The site considered here, on translation initiation factor IF-1 from the Patescibacteria group, poses a problem of mixed chemistry. Its strands and loops present leucines and a tyrosine among lysines, arginines and acidic residues. A binder has to cover the nonpolar patches while leaving the neighboring charges with either water or a suitable partner. All structures and outcomes below are computed, so experiments might show different effects on binding.

The target sequence is: MSDQKQKEDGTIIDALPDTKFKVKLNDGREILAYLAGKMRINYIKVMIGDKVTLELSPDGTKGRIIFRK

The starting binder is an antibody Fv: VH: QVQLQQSGPGLVKPSQTLSLTCGISGDSITSIDSEWNWLRQSPSRGLEWLGRTYYSYKWYNDYAVSMKSRITINPDTSRNQFSLQLNSVTPEDTAVYYCARLYLLDEENLVWAFDVWGRGTLVTVSS VL: QSVLTQPPSASGTPGQRVTISCSGSSSISNIRYVNWYQQVPGKPPKLLIYYNSKRPSGVSDRFSGSKSGTSASLAISGLQSEDEADYYCEAYDRSLRAYVFGGGTKLTVL

In silico complex, binder last:
Amino acid sequence: MSDQKQKEDGTIIDALPDTKFKVKLNDGREILAYLAGKMRINYIKVMIGDKVTLELSPDGTKGRIIFRK
Amino acid sequence: QVQLQQSGPGLVKPSQTLSLTCGISGDSITSIDSEWNWLRQSPSRGLEWLGRTYYSYKWYNDYAVSMKSRITINPDTSRNQFSLQLNSVTPEDTAVYYCARLYLLDEENLVWAFDVWGRGTLVTVSS
Amino acid sequence: QSVLTQPPSASGTPGQRVTISCSGSSSISNIRYVNWYQQVPGKPPKLLIYYNSKRPSGVSDRFSGSKSGTSASLAISGLQSEDEADYYCEAYDRSLRAYVFGGGTKLTVL
């Protein structure tokens, strides 16, 4: 496929306005993460401490939370 | 409606520090959807990304590996601007320097592009 | 030595269609997407196409883009004299940890 997104697991460590979060990846990086639109539409809540799966930007500095474990 | 205003001297002597400033209007330097970049363009090297500063819970910098030992990019939130300092310049650093915003154009696919550019500043390194 | 290779020049006559290629080297196998910029002489680059094929607001639908594997293409239909400019492709290179630009293509409208 022409658009292959890197996926990583992490833990939510802070919540920010507008459904944004600070996520600590398994390699220790802390990144800004956005809650995916499908999760917002379905009222899926995430909280500090939750384990999540993210799709990463090309440079790996941003993420989109696509799944709560 | 977002605009970037560059300023700084156009002539720098070898071994000195190149220093440029980019002012931002129509956006905030702390916007989480925006990253603040310096690039340059010369006939021999083409368009070349130098580095960026951006706010994501705290301030971050990323620099091109080739520039890392000589470059500093600093935000100034009180003036809504960011700077470039390039130390120990040589004539090979002669170029048109640009500031540019790297912007999140598609949140669903995490697509970023340089959507706003400054006018450019020709910097000549010569004795 | 550019990671993204473009032809140095391209040409066409008014009304024709021109394509400009952008090829990644063998070392840049994981390009997620390509962006394109137009640079009129004496001006900064201007974003023309993002995410391989999408146009920002204010860009004519005469400009289109595509990507297949590590190769991308910009097409300009209905060529006009104002299209005479340099065109650059751009992508993020994960191995270099840098945004990289093609060498540019000078388009001449004959």

HC and LC mark the binder's heavy and light chains, each numbered sequentially, and residues without a chain label belong to the target. Each candidate is made from the incumbent, the best design so far, and compared with it.

## Candidate 1: HC Y57S

HC Y57S, in CDR-H2, makes a poorer predicted binder. The tyrosine lies against L16, F21, K22 and L32 and hydrogen-bonds to the F21 backbone. Serine keeps a hydroxyl but has neither the reach nor the nonpolar surface of the ring. The candidate cannot be placed reliably on the target, so the loss of that surface is only a likely explanation.

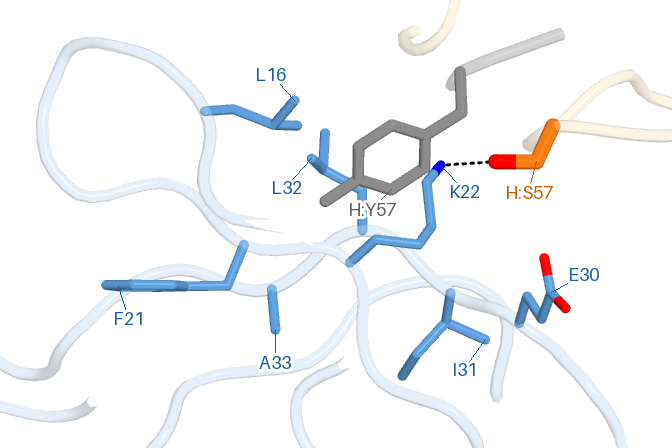
HC Y57S near L16, F21, K22 and L32, with the old side chain in gray, the new one in orange and target residues in blue. Here and below, any dashes link polar atoms that lie close in one sampled model; some don't hold up in repeat predictions, and the text doesn't count them.

## Candidate 2: HC E107Y + LC Y33M

Predicted affinity decreases with HC E107Y + LC Y33M. In the incumbent, HC E107 of CDR-H3 rests against Y34, and LC Y33 of CDR-L1 against P58. One mutation exchanges an acid for a bulky ring, and the other removes a ring of the kind that often pairs well with proline. The resulting pose is uncertain, and either change could be responsible.

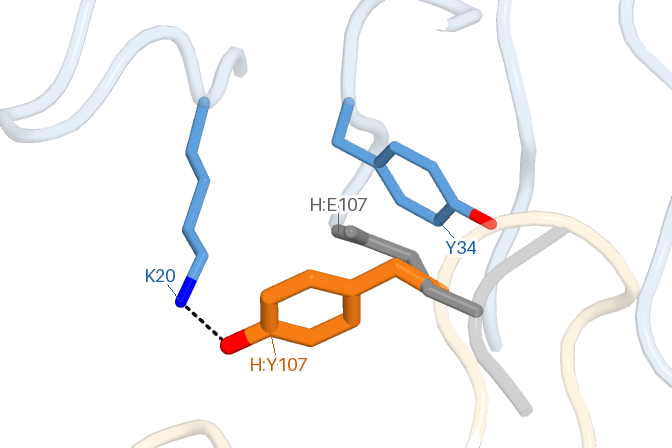
HC E107Y with target K20 and Y34.

## Candidate 3: HC L104M + LC R32L

The pair HC L104M + LC R32L also gives a poorer predicted binder. HC L104, in CDR-H3, touches Y34. LC R32, in CDR-L1, forms a salt bridge with D3 and lies along Q4, K5 and P58, close to the like charge of K5. Leucine removes both the attraction and the repulsion, but with no dependable pose and a second mutation present, its effect cannot be separated.

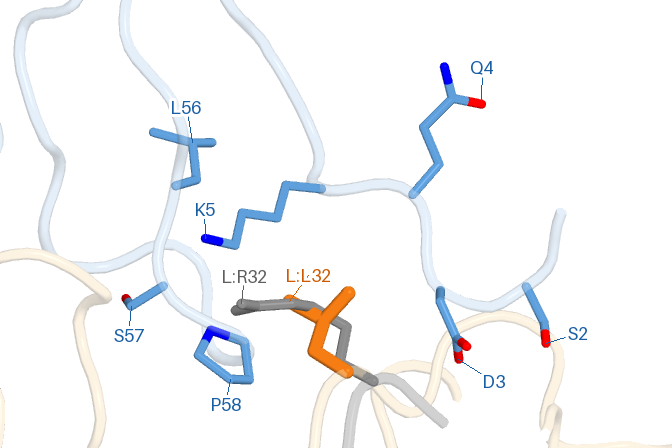
LC R32L beside target S2 to K5 and L56 to P58.

## Candidate 4: HC Y57L

With HC Y57L, predicted affinity decreases. Leucine is hydrophobic, but it offers neither a flat ring to L16 and L32 nor a hydrogen bond to the F21 backbone. The model finds no trustworthy arrangement of the complex. Taken with serine, the result suggests that shape matters here as well as nonpolar character.

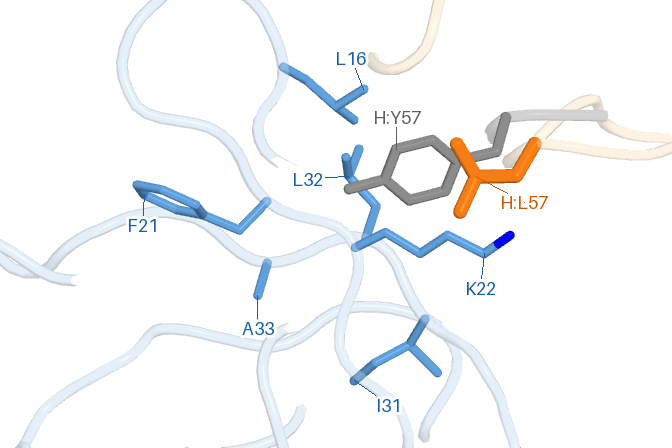
HC Y57L among target L16, F21, K22, I31, L32 and A33.

## Candidate 5: HC I32E

HC I32E, in CDR-H1, is a poorer predicted binder. The isoleucine contacts K20 and target L32. Glutamate could in principle pair with the lysine, but it would also bring a charge against the leucine. That cost may dominate, although the pose is too uncertain to show it.

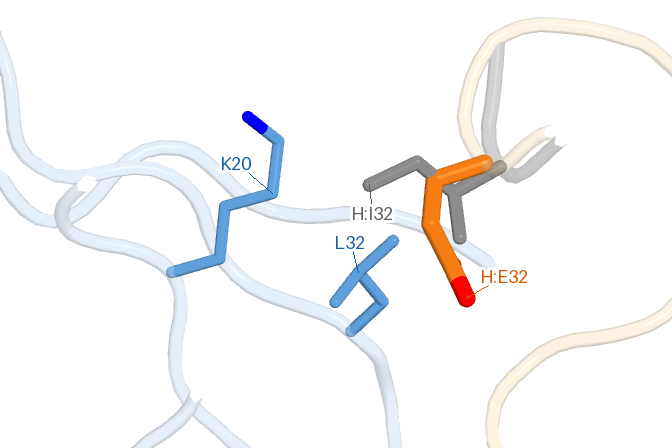
HC I32E laid onto the earlier design's pose, with target K20 and L32.

## Candidate 6: HC D33L

Predicted affinity falls with HC D33L. This CDR-H1 aspartate only grazes Y34, and the leucine variant has no well-defined position on the target. So marginal a contact does not explain the result. The starting design remains the incumbent.

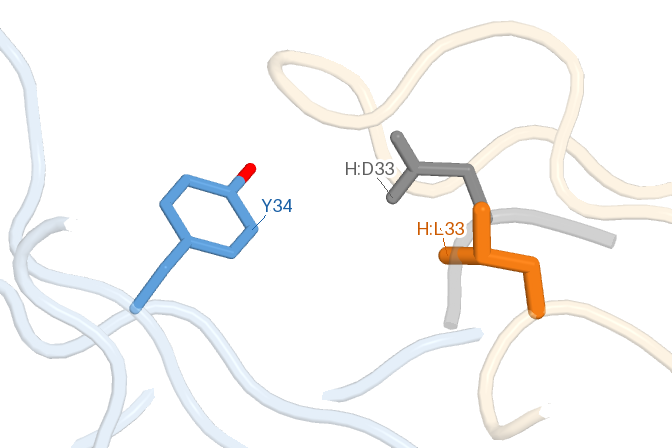
HC D33L next to target Y34.

## Candidate 7: LC R32G

LC R32G yields a better predicted binder and becomes the incumbent. Glycine gives up the salt bridge to D3 and makes no persistent target contact. LC Y51 also loses its hydrogen bond to D3, while LC R94 gains one to the P58 backbone.

Relief of the repulsion from K5 may contribute. Leucine removed that charge too, however, and fared worse in combination with HC L104M, so glycine's small size or backbone freedom may also matter. A salt bridge is evidently not always worth keeping.

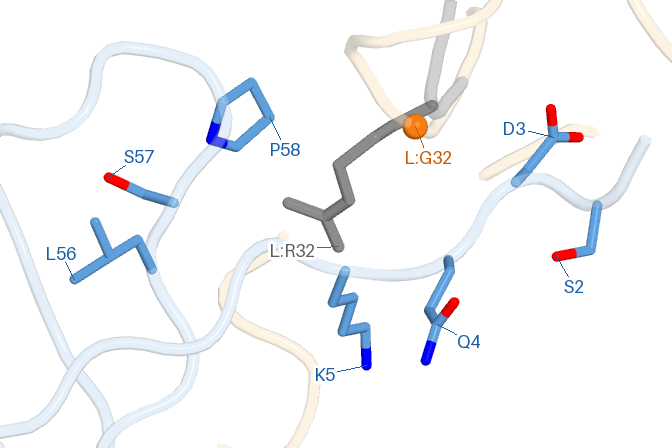
LC R32G beside target S2 to K5 and L56 to P58.

## Candidate 8: LC I28Q

Predicted affinity increases with LC I28Q, which is carried forward. The CDR-L1 isoleucine has no stable contact with the target, and glutamine merely brushes S2. Elsewhere, HC N109 loses its hydrogen bond to K5. A polar residue may suit this peripheral position, but the contacts do not account for the gain.

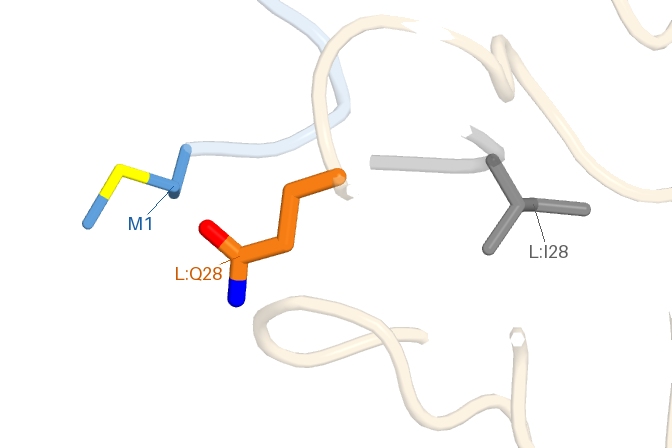
LC I28Q near target M1, with the old binder laid onto the new pose.

## Candidate 9: HC S56W + LC R94Q

HC S56W + LC R94Q produces a far poorer predicted binder. In CDR-H2, a backbone hydrogen bond between HC S56 and K22 gives way to a tryptophan spread over K20, L32, A33, Y34 and K62. In CDR-L3, arginine, by now only lightly touching Q6 and P58, becomes a glutamine that hydrogen-bonds to the P58 backbone.

The neighbors rearrange. HC Y57 leaves target L32, while HC Y60 moves onto it and loses its hydrogen bond to K22. HC K58 approaches the like charge of K22, and HC E108 loses its bond to the G37 backbone. The bulky indole plausibly displaces better interactions than it supplies, though neither mutation is tested alone.

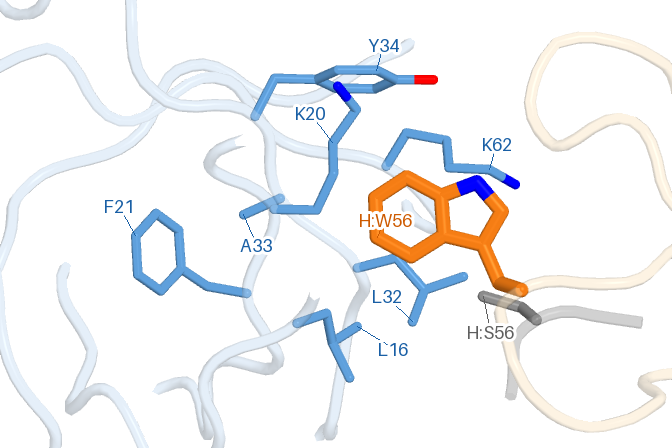
HC S56W with target L16, K20, F21, L32, A33, Y34 and K62.

## Candidate 10: HC Y57F + HC W112Q

The combination HC Y57F + HC W112Q is a better predicted binder, and both mutations enter the incumbent. The tyrosine, at this stage touching L16, P17 and L32, is replaced by a phenylalanine nestled against L16, K22, E30, I31 and L32. In CDR-H3, tryptophan's contact with K62 is exchanged for a glutamine hydrogen bond to T61.

HC E35 also bonds to T61. HC I32 trades K20 for target L32 and gains a backbone hydrogen bond to K62, while HC Y60 loses its bond to K22 and HC E108 its close packing with R64. A plain ring on the strands and an amide beside the polar loop both make chemical sense, but the credit belongs to the pair.

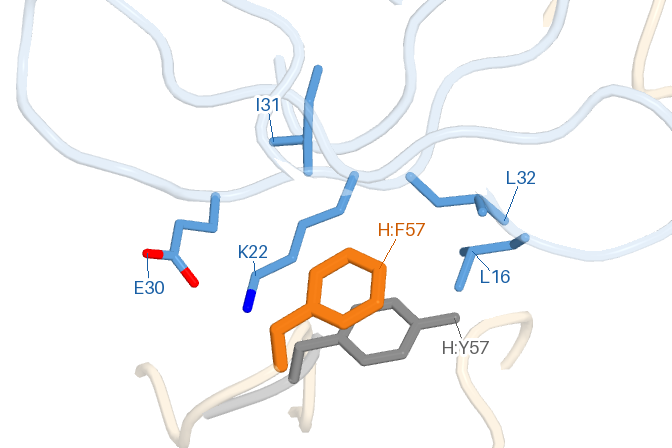
HC Y57F with target L16, K22, E30, I31 and L32, the old binder laid onto the new pose.

## Candidate 11: HC F57M

HC F57M decreases predicted affinity. Methionine keeps K22 and E30 and reaches I13, but abandons L16, I31 and L32. HC E108 regains packing with R64, yet the hydrogen bonds from the HC I32 backbone to K62 and from HC Q112 to T61 disappear. A flexible chain seems unable to hold CDR-H2 against the nonpolar patch as a ring does.

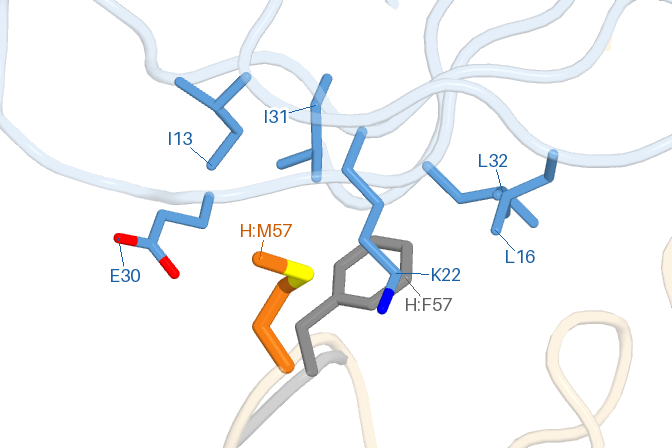
HC F57M among target I13, L16, K22, E30, I31 and L32.

## Candidate 12: HC I32L

An increase in predicted affinity follows HC I32L, making this candidate the incumbent. Both isomers touch target L32 and form the backbone hydrogen bond to K62, so the contacts leave the gain unexplained. Leucine branches farther from the backbone and may simply fit more comfortably, while keeping the nonpolar character that glutamate lacked.

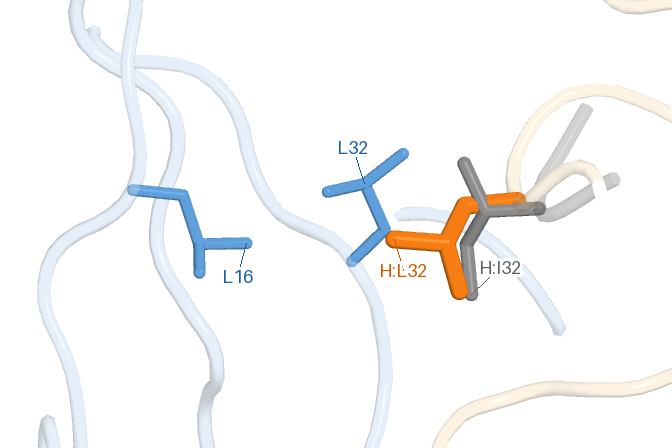
HC I32L with target L16 and L32.

## Candidate 13: HC F57Y + HC Q112F

Predicted affinity decreases sharply with HC F57Y + HC Q112F. Tyrosine retains K22, E30 and I31 but loses L16 and L32. The new phenylalanine lies against S57 and K62 and cannot make glutamine's hydrogen bond to T61. HC L110 gains contact with Y34, but the HC D33 hydrogen bond to Y34, the HC E35 salt bridge to K62 and the HC L104 contact with K62 are all lost.

An aromatic residue at HC 112 may crowd the interactions around K62. The result agrees with candidate 10, but again the two positions change together.

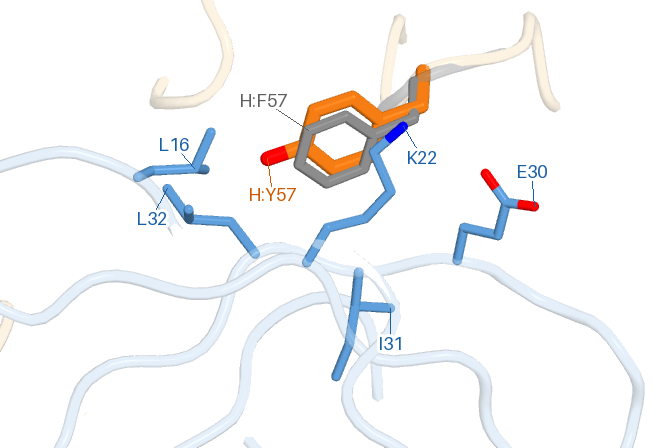
HC F57Y with target L16, K22, E30, I31 and L32.

## Candidate 14: LC N52D

LC N52D leaves predicted affinity essentially unchanged, and the incumbent stays. This CDR-L2 asparagine has only a glancing contact with M1, and aspartate has no lasting one. The added charge probably sits too far outside the interface to matter.

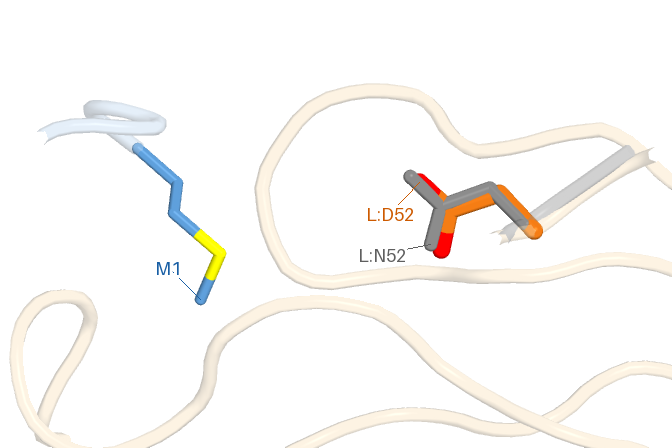
LC N52D near target M1.

## Candidate 15: HC F57E

HC F57E is a much poorer predicted binder. Glutamate forms a salt bridge with K22 and still touches E30, but it loses L16, I31 and L32 and comes near the like charge of D14. As with methionine, the hydrogen bonds from the HC L32 backbone to K62 and from HC Q112 to T61 are lost. The ion pair apparently cannot repay the uncovered nonpolar surface and the added repulsion.

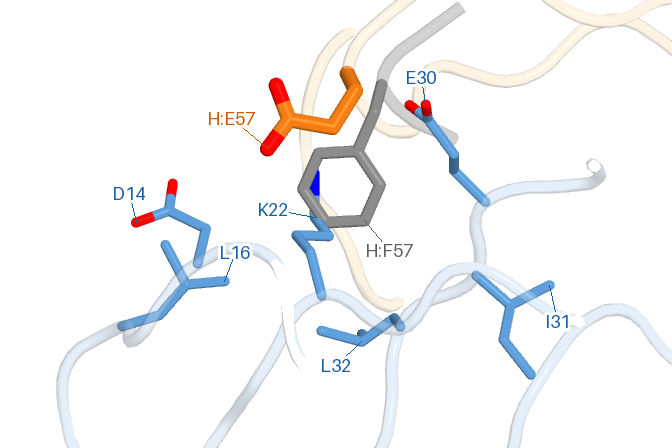
HC F57E among target D14, L16, K22, E30, I31 and L32.

## What the predictions favor

The best design is candidate 12, carrying HC I32L + HC Y57F + HC W112Q + LC I28Q + LC R32G. It is a far better predicted binder than the starting design, and its interface is modelled with confidence.

Its sequence is: VH: QVQLQQSGPGLVKPSQTLSLTCGISGDSITSLDSEWNWLRQSPSRGLEWLGRTYYSFKWYNDYAVSMKSRITINPDTSRNQFSLQLNSVTPEDTAVYYCARLYLLDEENLVQAFDVWGRGTLVTVSS VL: QSVLTQPPSASGTPGQRVTISCSGSSSQSNIGYVNWYQQVPGKPPKLLIYYNSKRPSGVSDRFSGSKSGTSASLAISGLQSEDEADYYCEAYDRSLRAYVFGGGTKLTVL

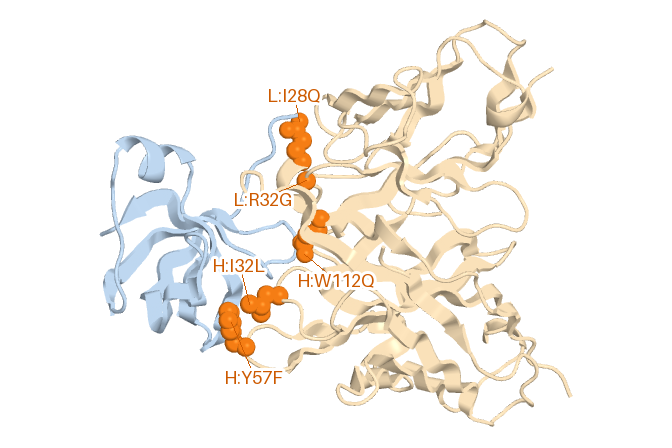
The final complex, with the target in pale blue, the binder in pale orange and side chains that differ from the start as orange spheres.

On the strand surface around target L16, I31 and L32, the predictions favor an aromatic ring at HC 57 and a nonpolar side chain at HC 32, where leucine is preferred. Beside T61 and K62, they favor glutamine at HC 112, a choice supported only jointly with phenylalanine at HC 57. Near the target's N-terminus, they favor glycine at LC 32 and glutamine at LC 28, although neither makes a substantial contact.

The rest of the modelled interface is largely untested by single mutations. HC R52 pairs with D59, HC E35 with K62, HC E107 with K20 and HC E108 with R64. HC L110 covers E55 to S57 and K62 to R64, while HC L104 and HC D33 engage Y34. LC Y33 and LC Y92 lie against P58, and LC Y99 hydrogen-bonds to D59.

The predictions argue against small, aliphatic or acidic residues at HC 57, an acid at HC 32 and leucine at HC 33. On the weaker evidence of paired mutations, they also discourage bulky rings at HC 56 and HC 112. Overall, they favor keeping the nonpolar patch covered and the polar contacts around T61 and K62 intact over adding a salt bridge at their expense.